Side-chain swaps in a minibinder for a bacterial peroxiredoxin

The target is a bacterial thioredoxin-dependent peroxiredoxin.

Target sequence: MSLKEQLTTLKSKSQSQIPEDIQKTMFDDLKKLGESGIIEGAPKTGEKLKDFTLSNHLGENKSLSELRKKGPVVVTFYRGGWCPYCNLELHAYQAVLQDIKDAGATLVAITPELPDESLTTSERHGLKFEVLTDTNSDYAREIGIVFTLSEELRSIYESFGIKVEKHNGKGQFDLPLAATFVVDTDGTIACAFVEADYKLRAEPSDVVNVLKTLVK

Starting binder sequence: MKKLKIKAEVKNPATKELIELDVEAEYDPDEDGAIIEADVYDDGLLIGSIYFRKKGDEIHKVGSIPLGPLLSSEDNADLVFEKIVEELR

Backbone model:
Amino acid sequence: MSLKEQLTTLKSKSQSQIPEDIQKTMFDDLKKLGESGIIEGAPKTGEKLKDFTLSNHLGENKSLSELRKKGPVVVTFYRGGWCPYCNLELHAYQAVLQDIKDAGATLVAITPELPDESLTTSERHGLKFEVLTDTNSDYAREIGIVFTLSEELRSIYESFGIKVEKHNGKGQFDLPLAATFVVDTDGTIACAFVEADYKLRAEPSDVVNVLKTLVK
Amino acid sequence: MKKLKIKAEVKNPATKELIELDVEAEYDPDEDGAIIEADVYDDGLLIGSIYFRKKGDEIHKVGSIPLGPLLSSEDNADLVFEKIVEELR
């Protein structure tokens, strides 16, 4: 079953379990975000992805510039382990991780979720790829893919039992778009998937196919 | 290997509707301290997993992975875990 099919099933299940007035509010907010210009300002195919140096849950620094010396790098952003769509995506990447490695590439996931929550997510999923913490969303903001949760959505998330500040730190309501970038060894973005709708993700098999076009 | 197959009642946090979930796990009762995965189903659909350790008589939740909105609620994850503990005692 493709990630797209799994995300569609989750969307349908969520629609059956969330009151229609709340769904309308969430939909209107996503529409507003999509119309904000954030997509147009995001990194694009053909551009260089700005370097990062971010820590994993062990406090080890990883940088894009060092990672891309070893081959192409798949950089995927996720919101946090509280997000079911993110968890489906992480499982799907784990399932194709060997294909990514066979194509000579490295996969890293980037999240504003603090190490306690990221470590728990990594352990629960059994992830064999790096999960890096983007504290305060500083890197995601630098590349232009950050938005701030509206106060209305903060209330909705709390009514769902999701306490964003517990995951990201007190006062932190910035979240990245769930973007994916395939970065070649020279730092050039070979492929970018950027959507305002957090329910949409790049299909990992398509990412693998892009990587295969880069291998020599 | 032992099998756990139980039902756990949770609440939809948005509607307050009570929902019965099916919970399934397999574990080795002789393997002390291993992480055990309990899979949680809503009407046959996998909606997440609860991870816990059993060390002697102590049972501790390690965490959860929501694959649906009901388990994004930490309260619901705790309710499922409490039912697991009940059944393992």

All structures and binding outcomes here come from computed models of the complex and its interface, not from measurements.

1. In the computational model, does the binder variant Pro13His/Gly63Trp tighten or loosen the complex? Result: It loosens the modelled complex greatly, and the starting design remains the incumbent, the best so far. Binder Pro13 originally rests against target Phe160, while binder Gly63 grazes target Arg124. The variant cannot be placed reliably on the target. An indole may be too bulky at position 63, or a polar histidine may suit the phenyl ring poorly.

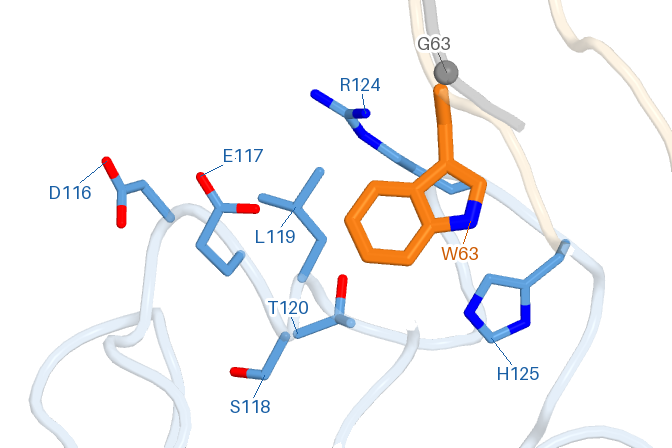
Gly63Trp is shown with the old residue in gray, the new one in orange and target residues, including Leu119, Arg124 and His125, in blue. Here and below, any dashes link polar atoms that lie close in one sampled model; the text counts only contacts that most of the models share.

2. Claim: Pro66Leu/Leu67Lys is predicted to bind better than the incumbent. Agree or disagree? Result: Disagree; it is predicted to bind far worse and is dropped. Binder Pro66 lies against target Trp82 and hydrogen-bonds through its backbone to target Asn87, while binder Leu67 touches target Asn87 and Leu88. The variant has no dependable binding position. Losing proline's rigidity or putting a charge beside a hydrophobic leucine could each be responsible.

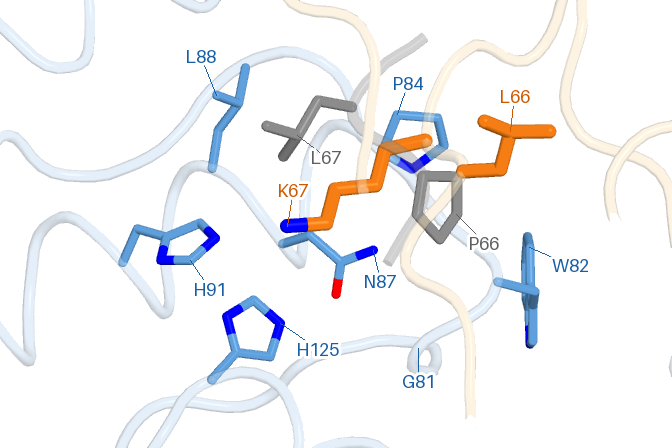
Pro66Leu/Leu67Lys is overlaid on the earlier design's pose, near target Trp82, Asn87 and Leu88.

3. With Ala14Met/Leu67Ser, would the binder be expected to hold the target more firmly? Result: No, about as firmly as before in the model, so the incumbent stays. Binder Met14 keeps alanine's contacts with target Pro19 and Phe160 and also reaches Ile18, Ile22 and Ser159. Binder Ser67 still touches target Leu88 but loses Asn87. The swaps may both be neutral, or their effects may cancel.

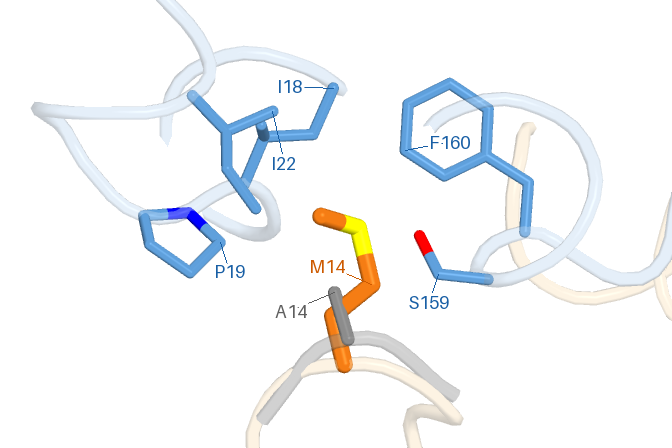
Ala14Met is shown with target Ile18, Pro19, Ile22, Ser159 and Phe160.

4. Does Ile65Tyr/Ser72Ala render the modelled binder less effective? Result: Yes, predicted binding is far weaker, and the variant is discarded. Binder Ile65 nestles among target Asn87, Arg124 and His125; tyrosine adds a hydrogen bond to the Asn87 backbone but loses Arg124. Binder Ala72 still touches target Ile162 but lacks the hydroxyl that bonded to the backbone of target Trp82. Either loss could matter, and a new contact between binder Glu74 and target Lys166 does not compensate.

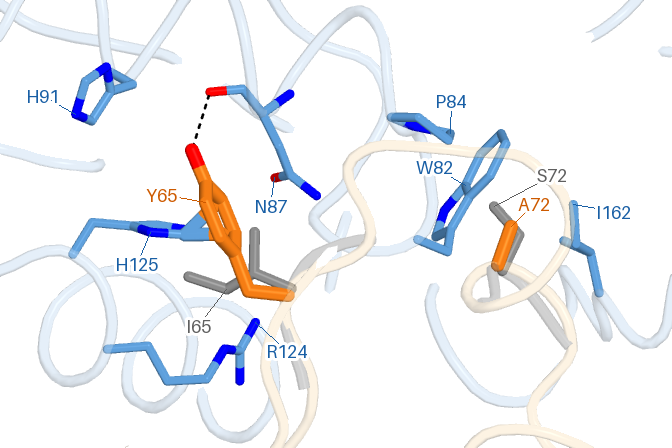
Ile65Tyr/Ser72Ala is shown with target Trp82, Asn87, Arg124, His125 and Ile162.

5. Judge the Ala14Gly variant: does predicted binding drop? Result: Yes, it drops in the model, so alanine stays. In its loop, binder Ala14 sits against target Pro19 and Phe160, whereas glycine only brushes Pro19. The methyl group probably supplies useful hydrophobic contact with these rings, and glycine may also make the loop floppier.

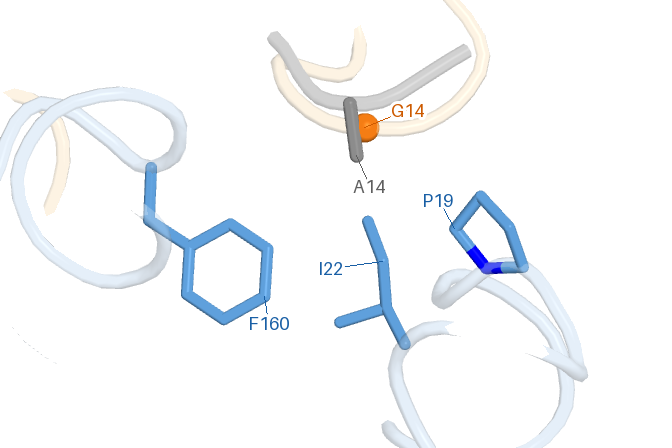
Ala14Gly is shown beside target Pro19, Ile22 and Phe160.

6. Is the Asp75Glu variant predicted to bind more tightly than the incumbent? Result: No, computed binding is essentially unchanged, and the swap is not kept. Neither acid at this position in the binder's helix makes a lasting contact with the target, which probably explains the tolerance. Elsewhere, binder Val62 picks up a contact with target Leu119, to no evident benefit.

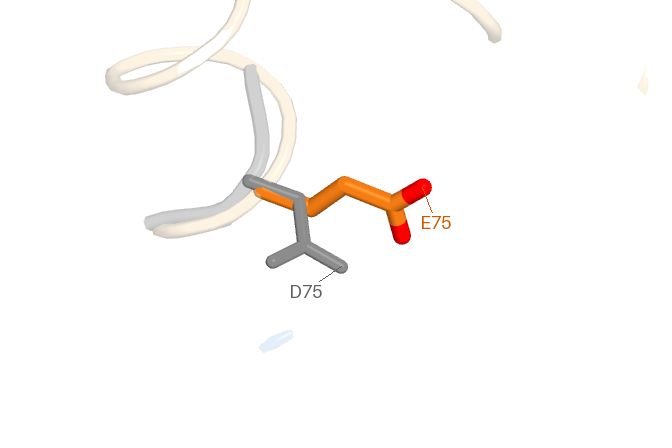
Asp75Glu is shown with no target residue near enough to draw.

7. In the model, does Leu70Ile tighten or loosen the complex? Result: It loosens the predicted complex greatly, so leucine stays. Both side chains at this binder loop position touch target Gln17, and binder Glu74 gains a contact with target Lys166, so the contacts do not explain the loss. Isoleucine branches closer to the backbone and might strain the loop.

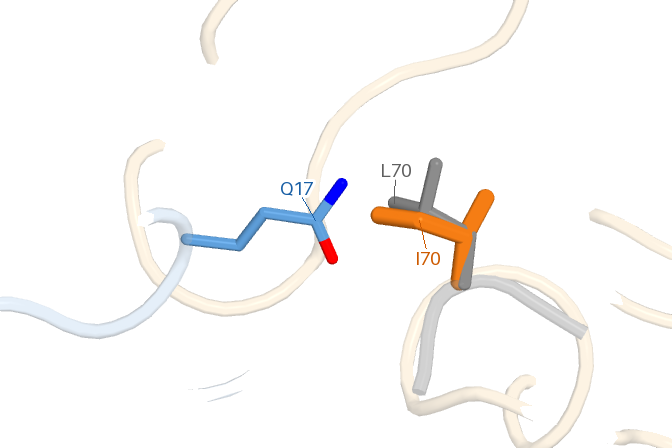
Leu70Ile is shown next to target Gln17.

8. Claim: Leu67Thr is a better binder than the incumbent in the model. Agree or disagree? Result: Agree, it is predicted to bind far better and becomes the incumbent. Binder Leu67 touches target Asn87 and Leu88, while threonine touches only Leu88, so the contacts alone do not account for the gain. A compact, branched side chain may settle this loop. Serine makes the same contact in variant 3 without a gain, though it lacks the branch and comes with another swap.

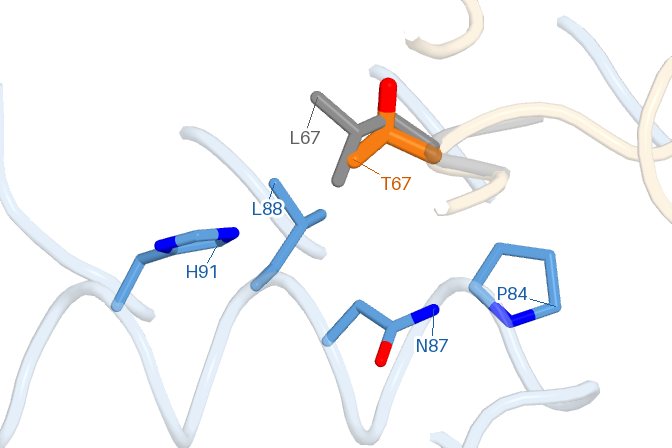
Leu67Thr is shown with target Pro84, Asn87, Leu88 and His91.

9. With Asp42Tyr/Ser72Tyr, would the modelled binder hold on more firmly? Result: No, it is predicted to hold far less firmly, and the incumbent stands. Binder Asp42 forms a salt bridge with target Lys13 and a hydrogen bond to Gln17, while binder Ser72 sits by target Trp82 and Ile162. No trustworthy arrangement emerges for the variant. Removing the charge at 42 and crowding position 72 are both plausible causes.

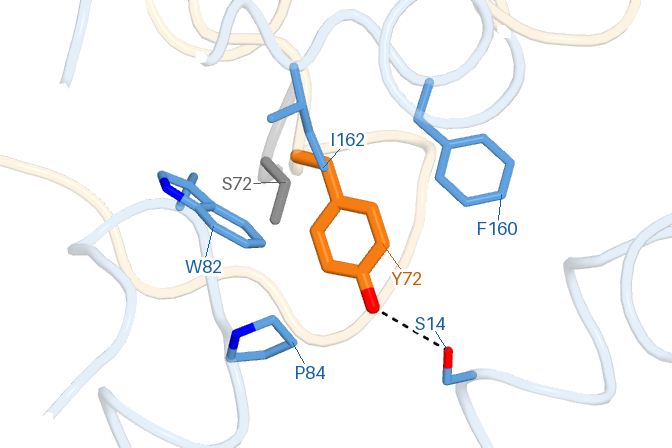
Ser72Tyr is shown near target Trp82, Pro84, Phe160 and Ile162.

10. Does Val62Ala/Ser72Thr make the binder less effective in the model? Result: No, it is predicted to be more effective, and both swaps carry forward. Binder Val62 leans on target Leu119, which alanine hardly reaches. Binder Thr72 keeps target Ile162, adds Pro84 and moves its hydrogen bond from the backbone of target Trp82 to that of Phe160. Binder Ser73 also gains a backbone bond to that phenylalanine. A better-seated loop may explain the improvement, but neither swap is tested alone.

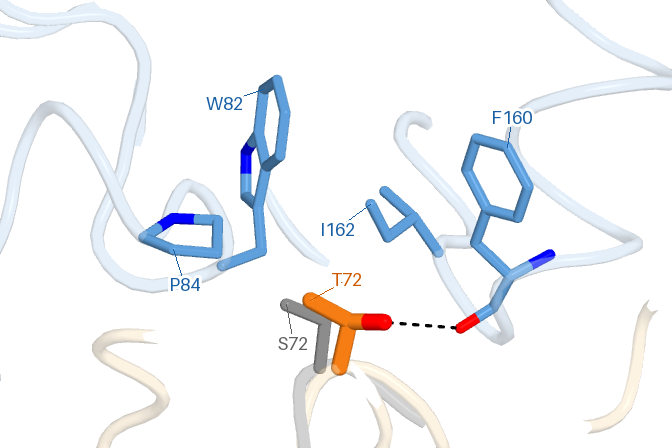
Ser72Thr is shown among target Trp82, Pro84, Phe160 and Ile162.

11. Judge Ile65Asn/Leu70Glu: does computed binding drop? Result: Yes, predicted binding drops, and the incumbent stays. Binder Asn65 hydrogen-bonds to target Asn87, His91 and His125 but loses isoleucine's contact with Arg124. Binder Glu70 replaces leucine's packing against target Gln17 with a hydrogen bond and forms a salt bridge with target Lys13. Among other shifts, binder Arg53 pairs with target Glu123, while binder Asp42 and Ser73 lose their hydrogen bonds to the target. The new polar bonds may not repay the cost of shedding water and giving up hydrophobic contact.

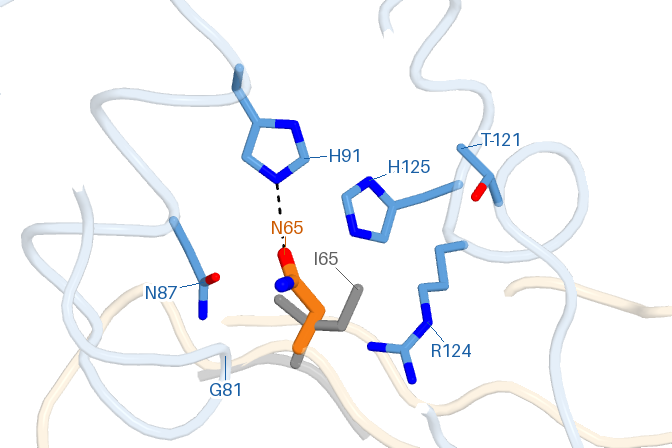
Ile65Asn is shown with target Asn87, His91, Arg124 and His125.

12. Is Thr15Val/Glu74Ser expected to bind more tightly than the incumbent? Result: No; predicted binding is weaker, and neither swap is kept. Binder Val15 touches target Pro19 just as threonine does. Binder Glu74 has a salt bridge with target Lys166, whereas the short, neutral serine makes no lasting contact. The lost charge pair is the likelier cause, though the valine cannot be ruled out.

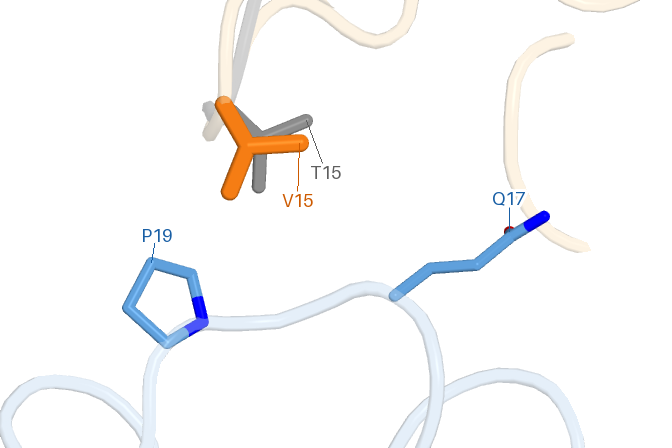
Thr15Val is shown beside target Gln17 and Pro19.

13. In the model, does Ala62Gln/Ser73Trp tighten or loosen the complex? Result: It loosens the computed complex, so the incumbent remains. Binder position 62 stays marginal, skimming target Ser122 instead of Leu119 and Arg124. Binder Trp73 lies against target Phe160 but lacks serine's backbone hydrogen bond to it. The large ring may pull the loop out of line, although the glutamine could also contribute.

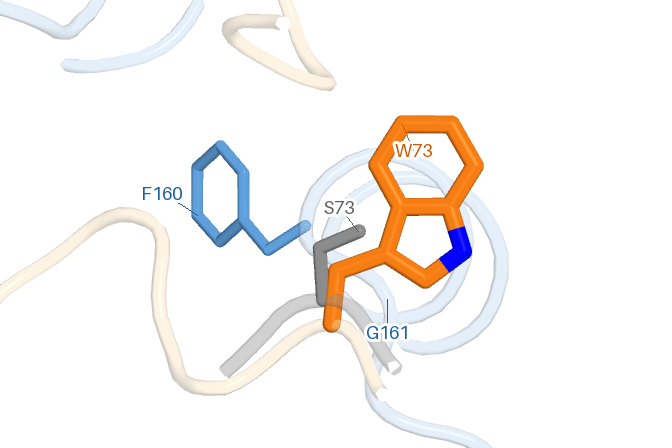
Ser73Trp is shown with target Phe160 and Gly161.

14. Claim: Pro69Gly improves on the incumbent's predicted binding. Agree or disagree? Result: Disagree; it binds worse in the model and is set aside. In the incumbent, binder Pro69 presses against target Lys13 and Gln17, while glycine only grazes Leu10 and Pro84. The backbone bond from binder Ser73 to target Phe160 also disappears. Glycine probably offers too little surface and too much flexibility.

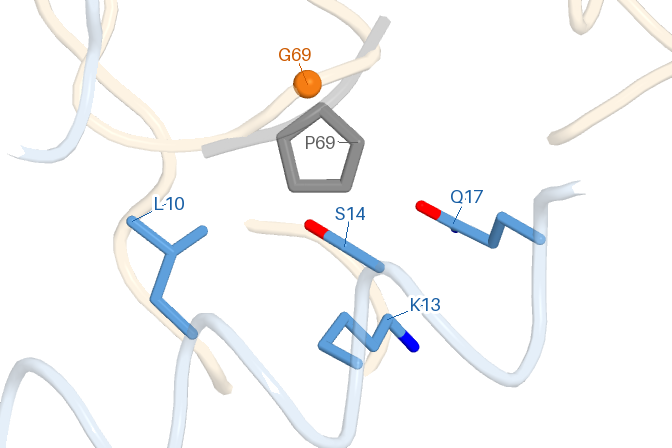
Pro69Gly is shown with target Leu10, Lys13, Ser14 and Gln17.

15. With Pro69Phe/Thr72Ala, would the binder be expected to hold the target more firmly? Result: Yes, more firmly in the model, and it becomes the incumbent. Binder Phe69 gives up target Lys13 but spans Ser14, Gln17, Ile18 and Phe160. Binder Ala72 still touches target Pro84 and Ile162. The hydrogen bonds from binder positions 72 and 73 to target Phe160 vanish, while backbone bonds form from binder Ala62 to target Arg124 and from binder Glu74 to target Gly161. The phenyl ring plausibly fills a partly hydrophobic patch, but the gain belongs to the pair of swaps.

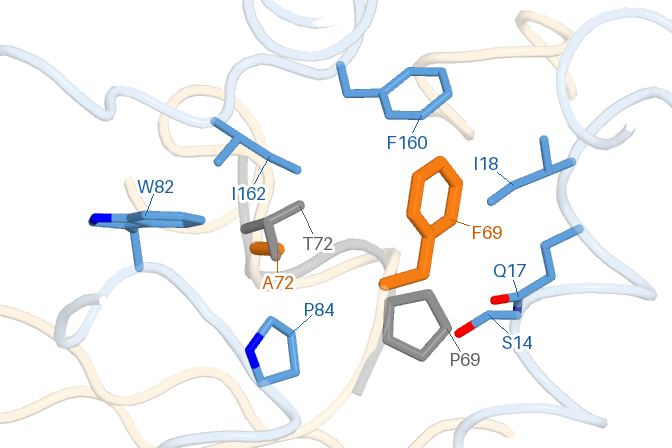
Pro69Phe/Thr72Ala is shown with target Ser14, Gln17, Ile18, Pro84, Phe160 and Ile162.

The best design overall carries Val62Ala/Leu67Thr/Pro69Phe/Ser72Ala relative to the start. It is predicted to bind far better than the starting design, with a confidently modelled interface.

Final binder sequence: MKKLKIKAEVKNPATKELIELDVEAEYDPDEDGAIIEADVYDDGLLIGSIYFRKKGDEIHKAGSIPTGFLLASEDNADLVFEKIVEELR

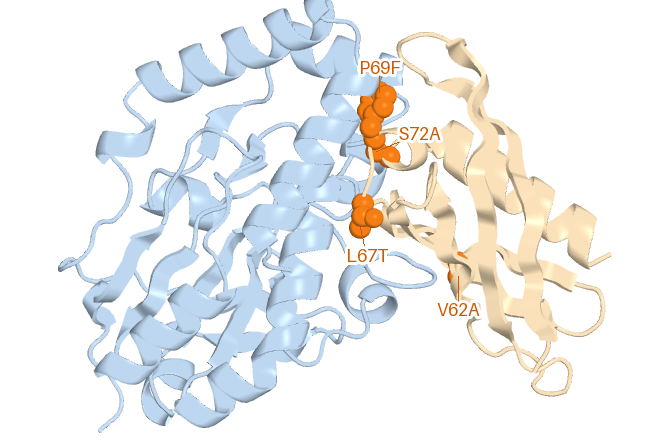
The final complex is shown with the target in pale blue, the binder in pale orange and the side chains that differ from the start as orange spheres.

For this target, the predictions favor a closely fitted binder strand and loop from position 65 to 72. Threonine at 67, against target Leu88, is the only swap that gives a gain by itself. The models also favor isoleucine at 65 among target Asn87, Arg124 and His125, proline at 66, and leucine at 70 against target Gln17. Phenylalanine at 69, reaching target Ile18 and Phe160, does well together with alanine at 72. Position 72, beside target Pro84 and Ile162, appears to want a small side chain, with or without a hydroxyl.

Around this core, the favored designs keep binder Pro13 and Ala14 against target Phe160, and pair binder Asp42 and Glu74 with target Lys13 and Lys166, respectively. The predictions disfavor glycine at binder positions 14 and 69 and isoleucine at 70. On the weaker evidence of paired swaps, they also disfavor large aromatics at 42, 63, 65, 72 and 73, lysine at 67, and polar replacements at 65 and 70, even when those add hydrogen bonds.